Side-chain swaps in a minibinder against a bacterial carboxymuconolactone decarboxylase-like protein

The target was a bacterial carboxymuconolactone decarboxylase-like domain-containing protein, or possibly one domain of it, with the sequence: MPRLEPKPLTDLAEYDEMFKQLEEFFGFLPNDYLTMGHKPAVMKAVVELTGAVLLAEGKTPMTLRLLVMYIASRAANCMYCTAHCAGLCLKYGLPMEKVQNIHDYKTHPSFSDAERAALNVASKANKIPNAVSDEDFEELRKHYGDEAIAEIVSQIAMMSFYNKWNDTVATNIEKPPFDMASSSLSWWSAGKHSVS

The starting design was an 82-residue minibinder with the sequence: GAAELDRLFAKVFAVNAKIFPNKKAPKAELEAHQRDILRAIKLLQDGVADDDVSDADKKRFRANIGFLQYLLPDVETRIRYR

Predicted structure:
């Protein structure tokens, strides 16, 4: 059971166009937005932030953005968010080896050095205390200019909001991401999250 | 055989990677893709049920079914909103 129940769509009718766009993008309406729907200003702001960070034109390719979000969620141990990030990686055509082996990014041959640099920062940023060092950033700068770095940091920070929310609320995992992650990712389990 | 199913999976997955970012993909293209996903799932399921298929291949087929099933809600929703 989620610790905060999704708001019924009938209570959020003024956001129907936004929900249609989200459903078209994901293939289902993610439950986390409906749990945020108890505070519509937060729900709206998070959807807008996601558009700016993930979808807006920029210096980082979509494949990198999704990997950064995925490893950040893996490092935060948010099973809801890892299932969703894995799914988006698949939809954007990331190789199965990357999706299945995200936790081994440092050594798995499917990852480039540029990808490893970004994923390392994303992983270390989720340590408590934050473990990102000047050396980690020097390595990042070998591959990315300031605009791309700002994008990578924003992807990490945005996912921290999602990870914190969904892990605190124990948001129910929708059946499509649950079925995919449980059948196809050997390391994944739903943990505290129920399916709905 | 197993190699043929792996090739079919890879083909469907590659087509999906082109279609998903293309928000203007025509309804007919989405419908053809949906049929291909469903066909690939069916053939992989037949492989999982086949006693002559190795346990290692069955495990891989199950993972590939999971990946393909995840693609369906997006395609179905996009067809509905066309």
């Amino acid at each position: 059971m989620p610790r905060l129940e999704p708001k019924p769509l009938t209570d959020l009718a003024e956001y129907d166009e936004m929900f249609k766009q989200l459903e078209e993008f994901f293939g289902f309406l993610p439950n986390d937005y409906l749990t945020m729907g108890h505070k519509p200003a937060v729900m709206k702001a998070v959807v807008e932030l996601t558009g700016a960070v993930l979808l807006a034109e920029g210096k980082t390719p979509m494949t990198l953005r999704l990997l950064v979000m995925y490893i950040a969620s893996r490092a935060a141990n948010c099973m809801y968010c890892t299932a969703h990030c894995a799914g988006l990686c698949l939809k954007y055509g990331l190789p199965m080896e990357k999706v299945q082996n995200i936790h081994d990014y440092k050594t798995h041959p499917s990852f480039s050095d540029a990808e490893r640099a970004a994923l390392n920062v994303a992983s270390k940023a989720n340590k408590i205390p934050n473990a990102v060092s000047d050396e980690d950033f020097e390595e990042l700068r070998k591959h990315y200019g300031d605009e791309a770095i700002a994008e990578i940091v924003s992807q990490i920070a945005m996912m921290s909001f999602y990870n914190k929310w969904n892990d605190t609320v124990a948001t129910n995992i929708e059946k499509p991401p649950f079925d995919m992650a449980s059948s196809s990712l050997s390391w994944w389990s739903a943990g505290k999250h129920s399916v709905s | 055989g197993a190699a043929e199913l792996d090739r079919l999976f890879a083909k469907v997955f590659a087509v999906n990677a082109k279609i998903f970012p293309n928000k203007k993909a025509p309804k007919a293209e989405l419908e053809a893709h949906q049929r291909d996903i469903l066909r690939a799932i069916k053939l992989l399921q037949d492989g999982v049920a086949d006693d002559d298929v190795s346990d290692a291949d069955k495990k891989r087929f199950r993972a590939n079914i999971g990946f393909l099933q995840y693609l369906l809600p997006d395609v179905e929703t996009r067809i509905r909103y066309r």

The site on the target was mostly helical and drew on three stretches of chain: K20 to F28, H84 to Q100, and P176 to S186. Helix 3 of the starting binder lay across all three, from A63 beside target S184, through F67, Y70 and L71, to T77, R80 and Y81 around target E23. Binder helix 1 added F9, F13 and F20.

All structures and changes in binding described here were computed rather than measured, with each outcome reflecting how a predictive model rated the interface. Each mutant was made from the running best, initially the starting design, and compared with it.

1. The binder with R62A was predicted to roughly match the running best. R62, in helix 3, only grazed target S183 and S184, and alanine did the same. The long, charged side chain apparently contributed little at this edge of the site. The swap was not kept.

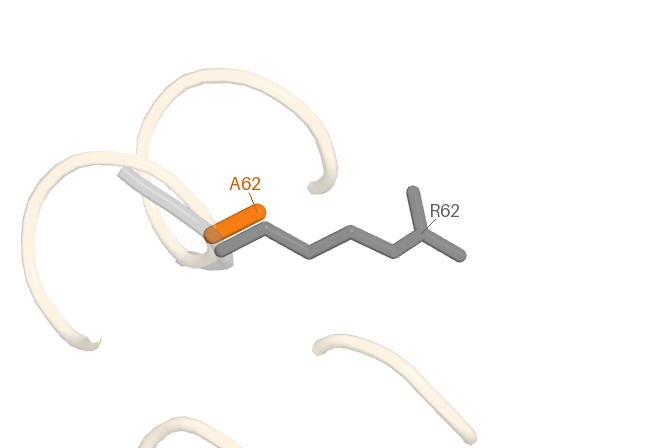
The R62A swap, with the old side chain in gray and the new one in orange; target residues, blue in the close-ups, are too distant to be drawn here. Each close-up shows one of several predicted models, with close polar atoms joined by dashes; the description keeps to bonds found in a majority of the models.

2. With Y81F present, the binder's modelled hold on the target stayed about the same. Y81, near the end of helix 3, rested against target K20 and E24 and formed a hydrogen bond with target E23. Phenylalanine, which lacks the hydroxyl, retained only the E24 contact. The hydrogen bond seemed to be worth little, as is common where water can take a partner's place. Tyrosine was retained.

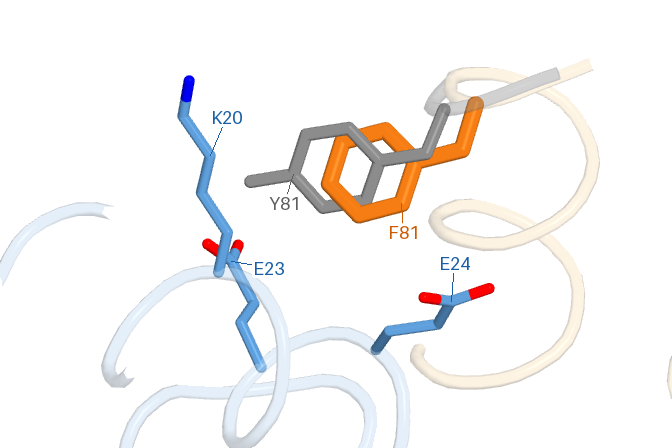
The Y81F swap beside target K20, E23 and E24.

3. The swap was P21W, and the predicted hold on the target was neither tighter nor looser. P21, in a binder loop, scarcely reached target Y92. Tryptophan lay against target M62 and Y92 and formed a hydrogen bond with the Y92 backbone. Elsewhere, binder D74 gained a salt bridge to target K91, while binder F67 lost touch with target Q100. The added contacts brought no net benefit, and the swap was set aside.

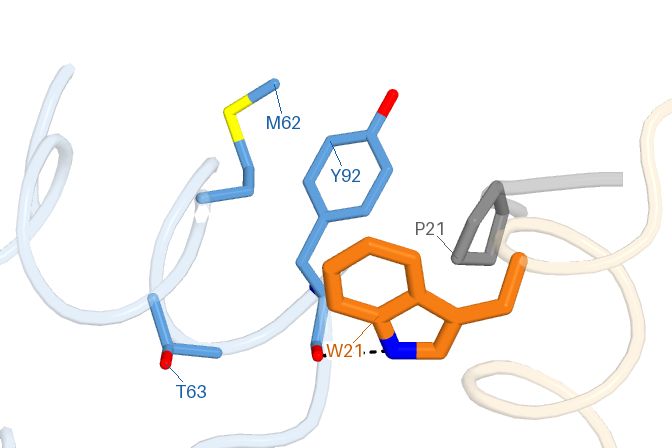
The P21W swap with target M62, T63 and Y92.

4. Taken on its own, Y70E appeared to disfavor binding in the prediction. Y70, in helix 3, touched all three stretches of the target, at F28, G87, K91, P176, P177 and M180. Glutamate gave up F28 and both prolines, although it reached target L90 and formed a salt bridge with K91. Other contacts shifted too, including a new hydrogen bond from binder N16 to the target K91 backbone. The polar gains probably could not replace an aromatic ring lying against nonpolar side chains, and the swap was rejected.

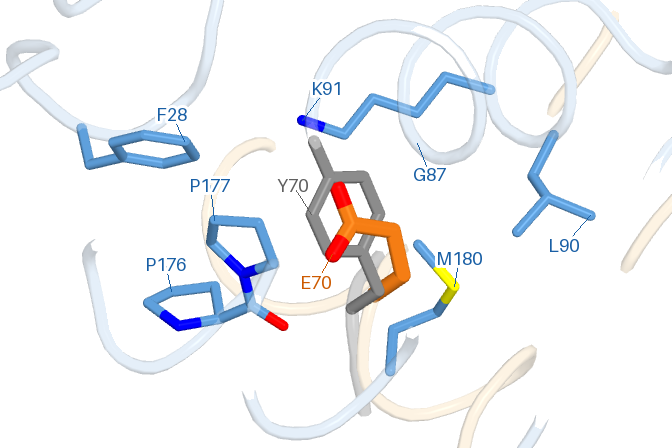
The Y70E swap among target F28, G87, L90, K91, P176, P177 and M180.

5. The K23E mutant kept roughly the same predicted affinity. K23, in a binder loop, made only marginal contact with target F25, and the glutamate replacing it found no lasting partner. The salt bridge between binder R80 and target E23 also disappeared, which suggested that neither the loop's positive charge nor that ion pair was essential. The running best was unchanged.

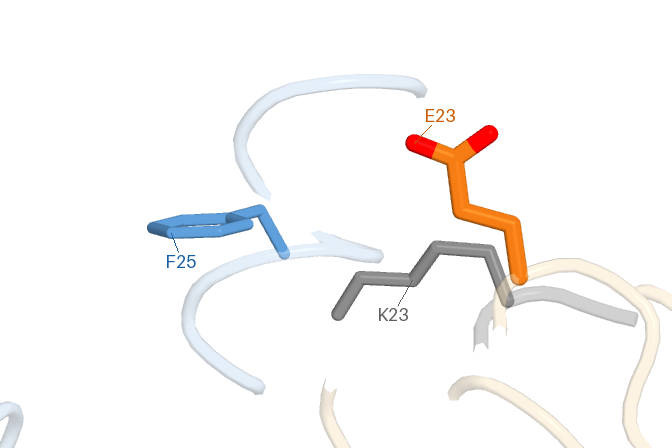
The binder's K23E swap near target F25.

6. Following Y70K, the binder was predicted to bind the target far more weakly. This mutant could not be placed on the target with confidence, so no new contacts could be assigned. Like glutamate, lysine put a flexible, charged side chain where the helix 3 ring had met target F28, P176, P177 and M180. That both charges fared worse pointed to a need for broad, uncharged packing here. Y70 stayed.

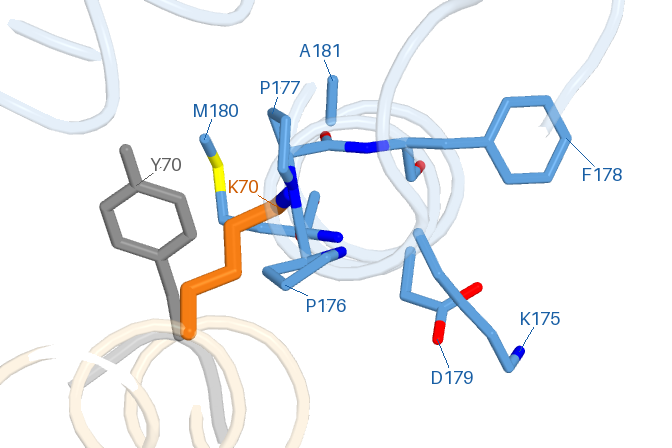
The Y70K mutant laid onto the earlier design's pose, with target K175, P176, P177, F178, D179, M180 and A181.

7. The binder with K23P was about level with the running best in computed binding. The lysine's faint contact with target F25 was lost, and proline made no steady contact of its own. Proline restricts the backbone, yet it was tolerated as well as glutamate had been, consistent with a loop position that had little part in the interface. It was not carried forward.

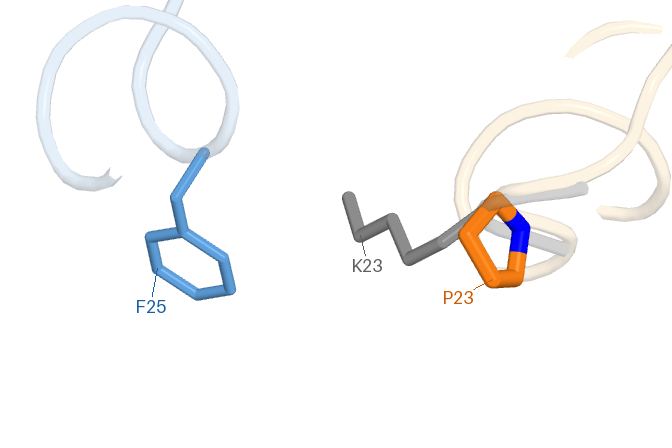
The binder's K23P swap near target F25.

8. With L71V present, the binder's modelled hold on the target tightened greatly. Leucine and valine at this helix 3 position both leaned on target K91, so the differences lay elsewhere: binder D74 came into contact with target G27, while binder F9, F13 and F67 all lost contact with target M96. The shorter side chain may have let the helices settle differently on the site, but the contacts alone did not explain so large a gain. This mutant became the running best.

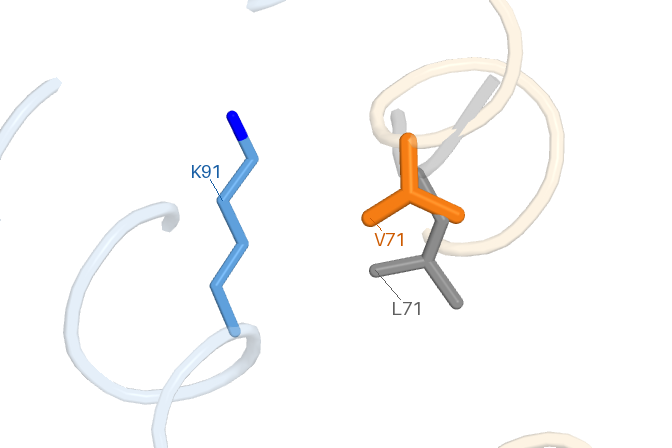
The L71V swap beside target K91.

9. The swap was Y81F, now alongside V71, and the predicted hold was again about unchanged. As before, the ring stayed against target E24 while the contact with target K20 and the hydrogen bond to target E23 were lost. The same result in two backgrounds strengthened the inference that the hydroxyl was dispensable. The running best kept Y81.

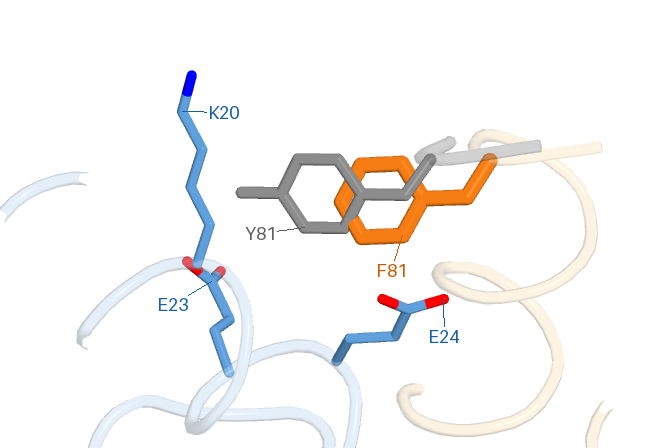
The Y81F swap with target K20, E23 and E24.

10. Taken on its own, F13T appeared to weaken predicted binding. In the running best, F13 of helix 1 covered target L90 and the adjoining loop residues G93, L94 and P95. Threonine, smaller and more polar, made no persistent contact with the target. Binder F67 picked up target K91, but binder D74 lost target G27. The likely cost was the uncovering of a nonpolar patch that threonine was too short to reach. The swap was dropped.

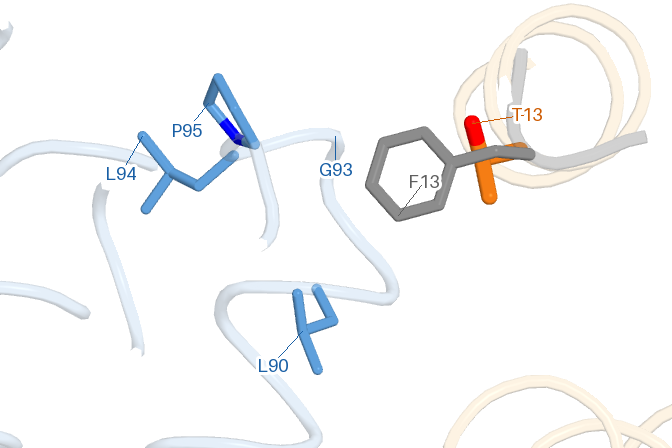
The F13T swap with target L90, G93, L94 and P95.

11. The P21W mutant of the V71 design kept about the same computed affinity. Here the loop proline already rested on target Y92. Tryptophan again added target M62 and a hydrogen bond to the Y92 backbone, and binder D74 again paired with target K91, while binder F20 lost target F25. A larger footprint at this loop had thus made no clear difference in either background, and proline remained.

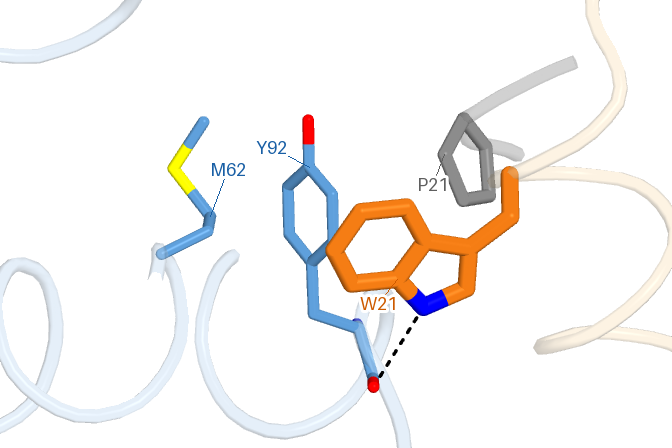
The P21W swap beside target M62 and Y92.

12. Following F13K, the binder was expected to bind the target more weakly. Lysine held none of the ring's contacts with target L90, G93, L94 and P95. Binder F20, P21 and D74 also lost target F25, Y92 and G27, respectively. Gains along helix 3, including a salt bridge from binder D74 to target K91, did not make up the difference. Since a long, charged side chain fell short as a small, polar one had, the patch seemed to need nonpolar bulk more than reach alone. F13 was retained.

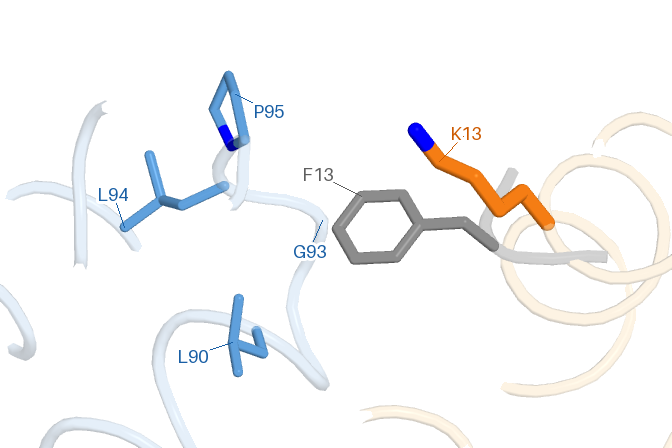
The F13K swap with target L90, G93, L94 and P95.

13. The binder with F20A was predicted to outbind the running best. F20, in helix 1, had touched target F25, L88, K91 and Y92, whereas alanine touched only K91. Binder P21 and Y70 also lost target Y92 and K91, respectively. In exchange, binder N16 formed a hydrogen bond with the target K91 backbone, the backbones of binder A63 and target S183 formed another, and binder P73 met target P176. The bulky ring may have kept the binder from seating well, despite its own contacts. F20A joined L71V in the running best.

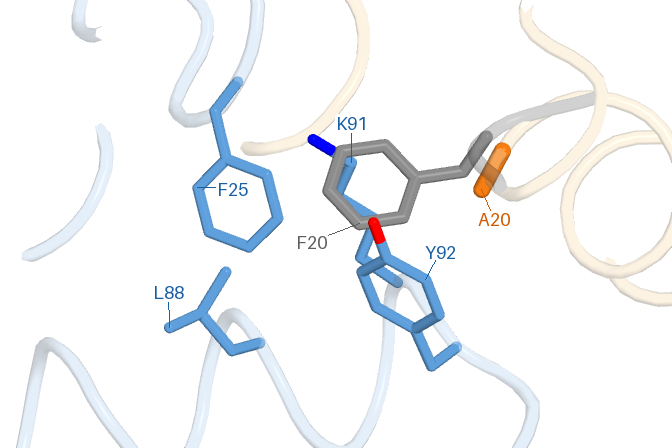
The binder's F20A swap among target F25, L88, K91 and Y92.

14. With A63I present, the binder's modelled hold on the target loosened. A63, in helix 3, sat against target M96 and S184, with its backbone hydrogen-bonded to target S183 and S184. Isoleucine preserved the packing but lost both hydrogen bonds. Binder P73 also parted from target P176, although binder P21 regained target Y92. The larger, branched side chain probably held the helix too far away for its backbone to bond. Alanine stayed.

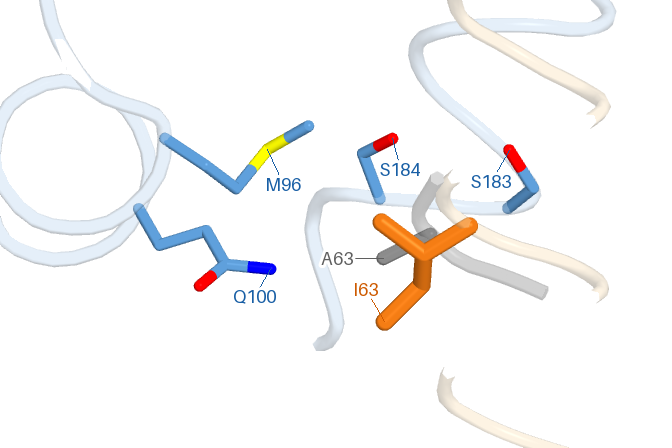
The A63I swap with target M96, Q100, S183 and S184.

15. The swap was R62N, and its predicted effect on the binder's hold was negligible. Both side chains at this helix 3 position merely brushed target S183. The neighboring binder residue A63 lost its backbone hydrogen bond to S183 without evident cost, so that bond alone was unlikely to explain the results of F20A or A63I. The swap was not adopted.

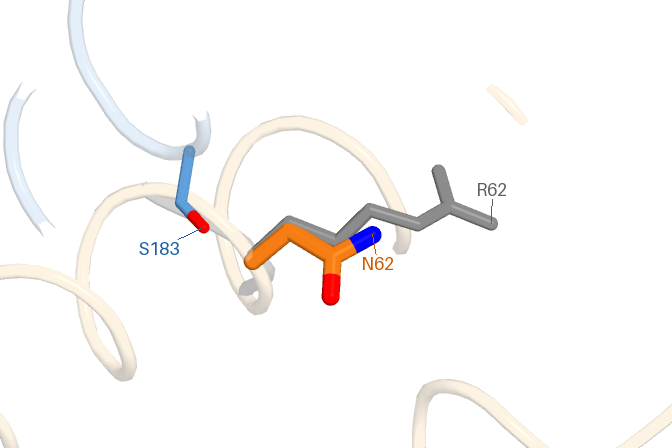
The R62N swap near target S183.

16. Taken on its own, T77V appeared neutral for computed binding. T77, in helix 3, touched target E23 and G27 and formed a hydrogen bond with the G27 backbone. Valine, similar in shape but without a hydroxyl, lost the bond, kept both contacts and added target E24. Shape seemed to matter more than polarity, or the extra packing offset the loss. The running best stood.

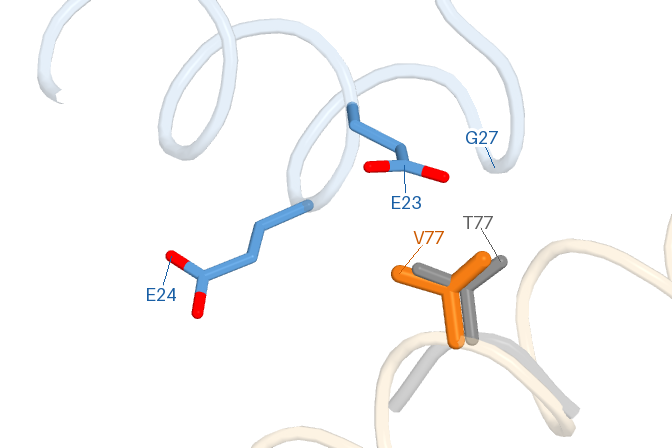
The T77V swap with target E23, E24 and G27.

The best design overall carried L71V+F20A and was predicted to bind far better than the start. Its sequence was: GAAELDRLFAKVFAVNAKIAPNKKAPKAELEAHQRDILRAIKLLQDGVADDDVSDADKKRFRANIGFLQYVLPDVETRIRYR

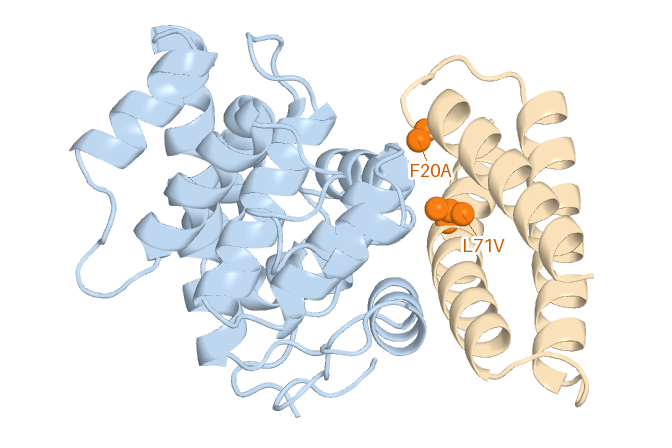
The final complex, with the target in pale blue, the binder in pale orange and the side chains changed by L71V+F20A as orange spheres.

The predictions favored a binder with aromatic side chains at positions 70 and 13. In the confidently modelled final complex, Y70 lay against target G87, P176, P177 and M180, and F13 against target L90 and G93, with binder F67 also on L90. Around target K91, binder D74 supplied a salt bridge and binder N16 a hydrogen bond to the backbone, although positions 16, 67 and 74 were never varied. Binder T77, R80 and Y81 gathered around target E23, where individual polar bonds appeared dispensable. Binder positions 21, 23 and 62 tolerated the swaps tried without benefiting.

The predictions also favored smaller nonpolar side chains at three binder positions: valine at 71 and alanine at 20, both facing target K91, and alanine at 63, beside target S184. The choices to avoid were a charge at 70, a polar or charged replacement at 13, and extra bulk at 20, 63 or 71, even where the larger side chain touched more of the target.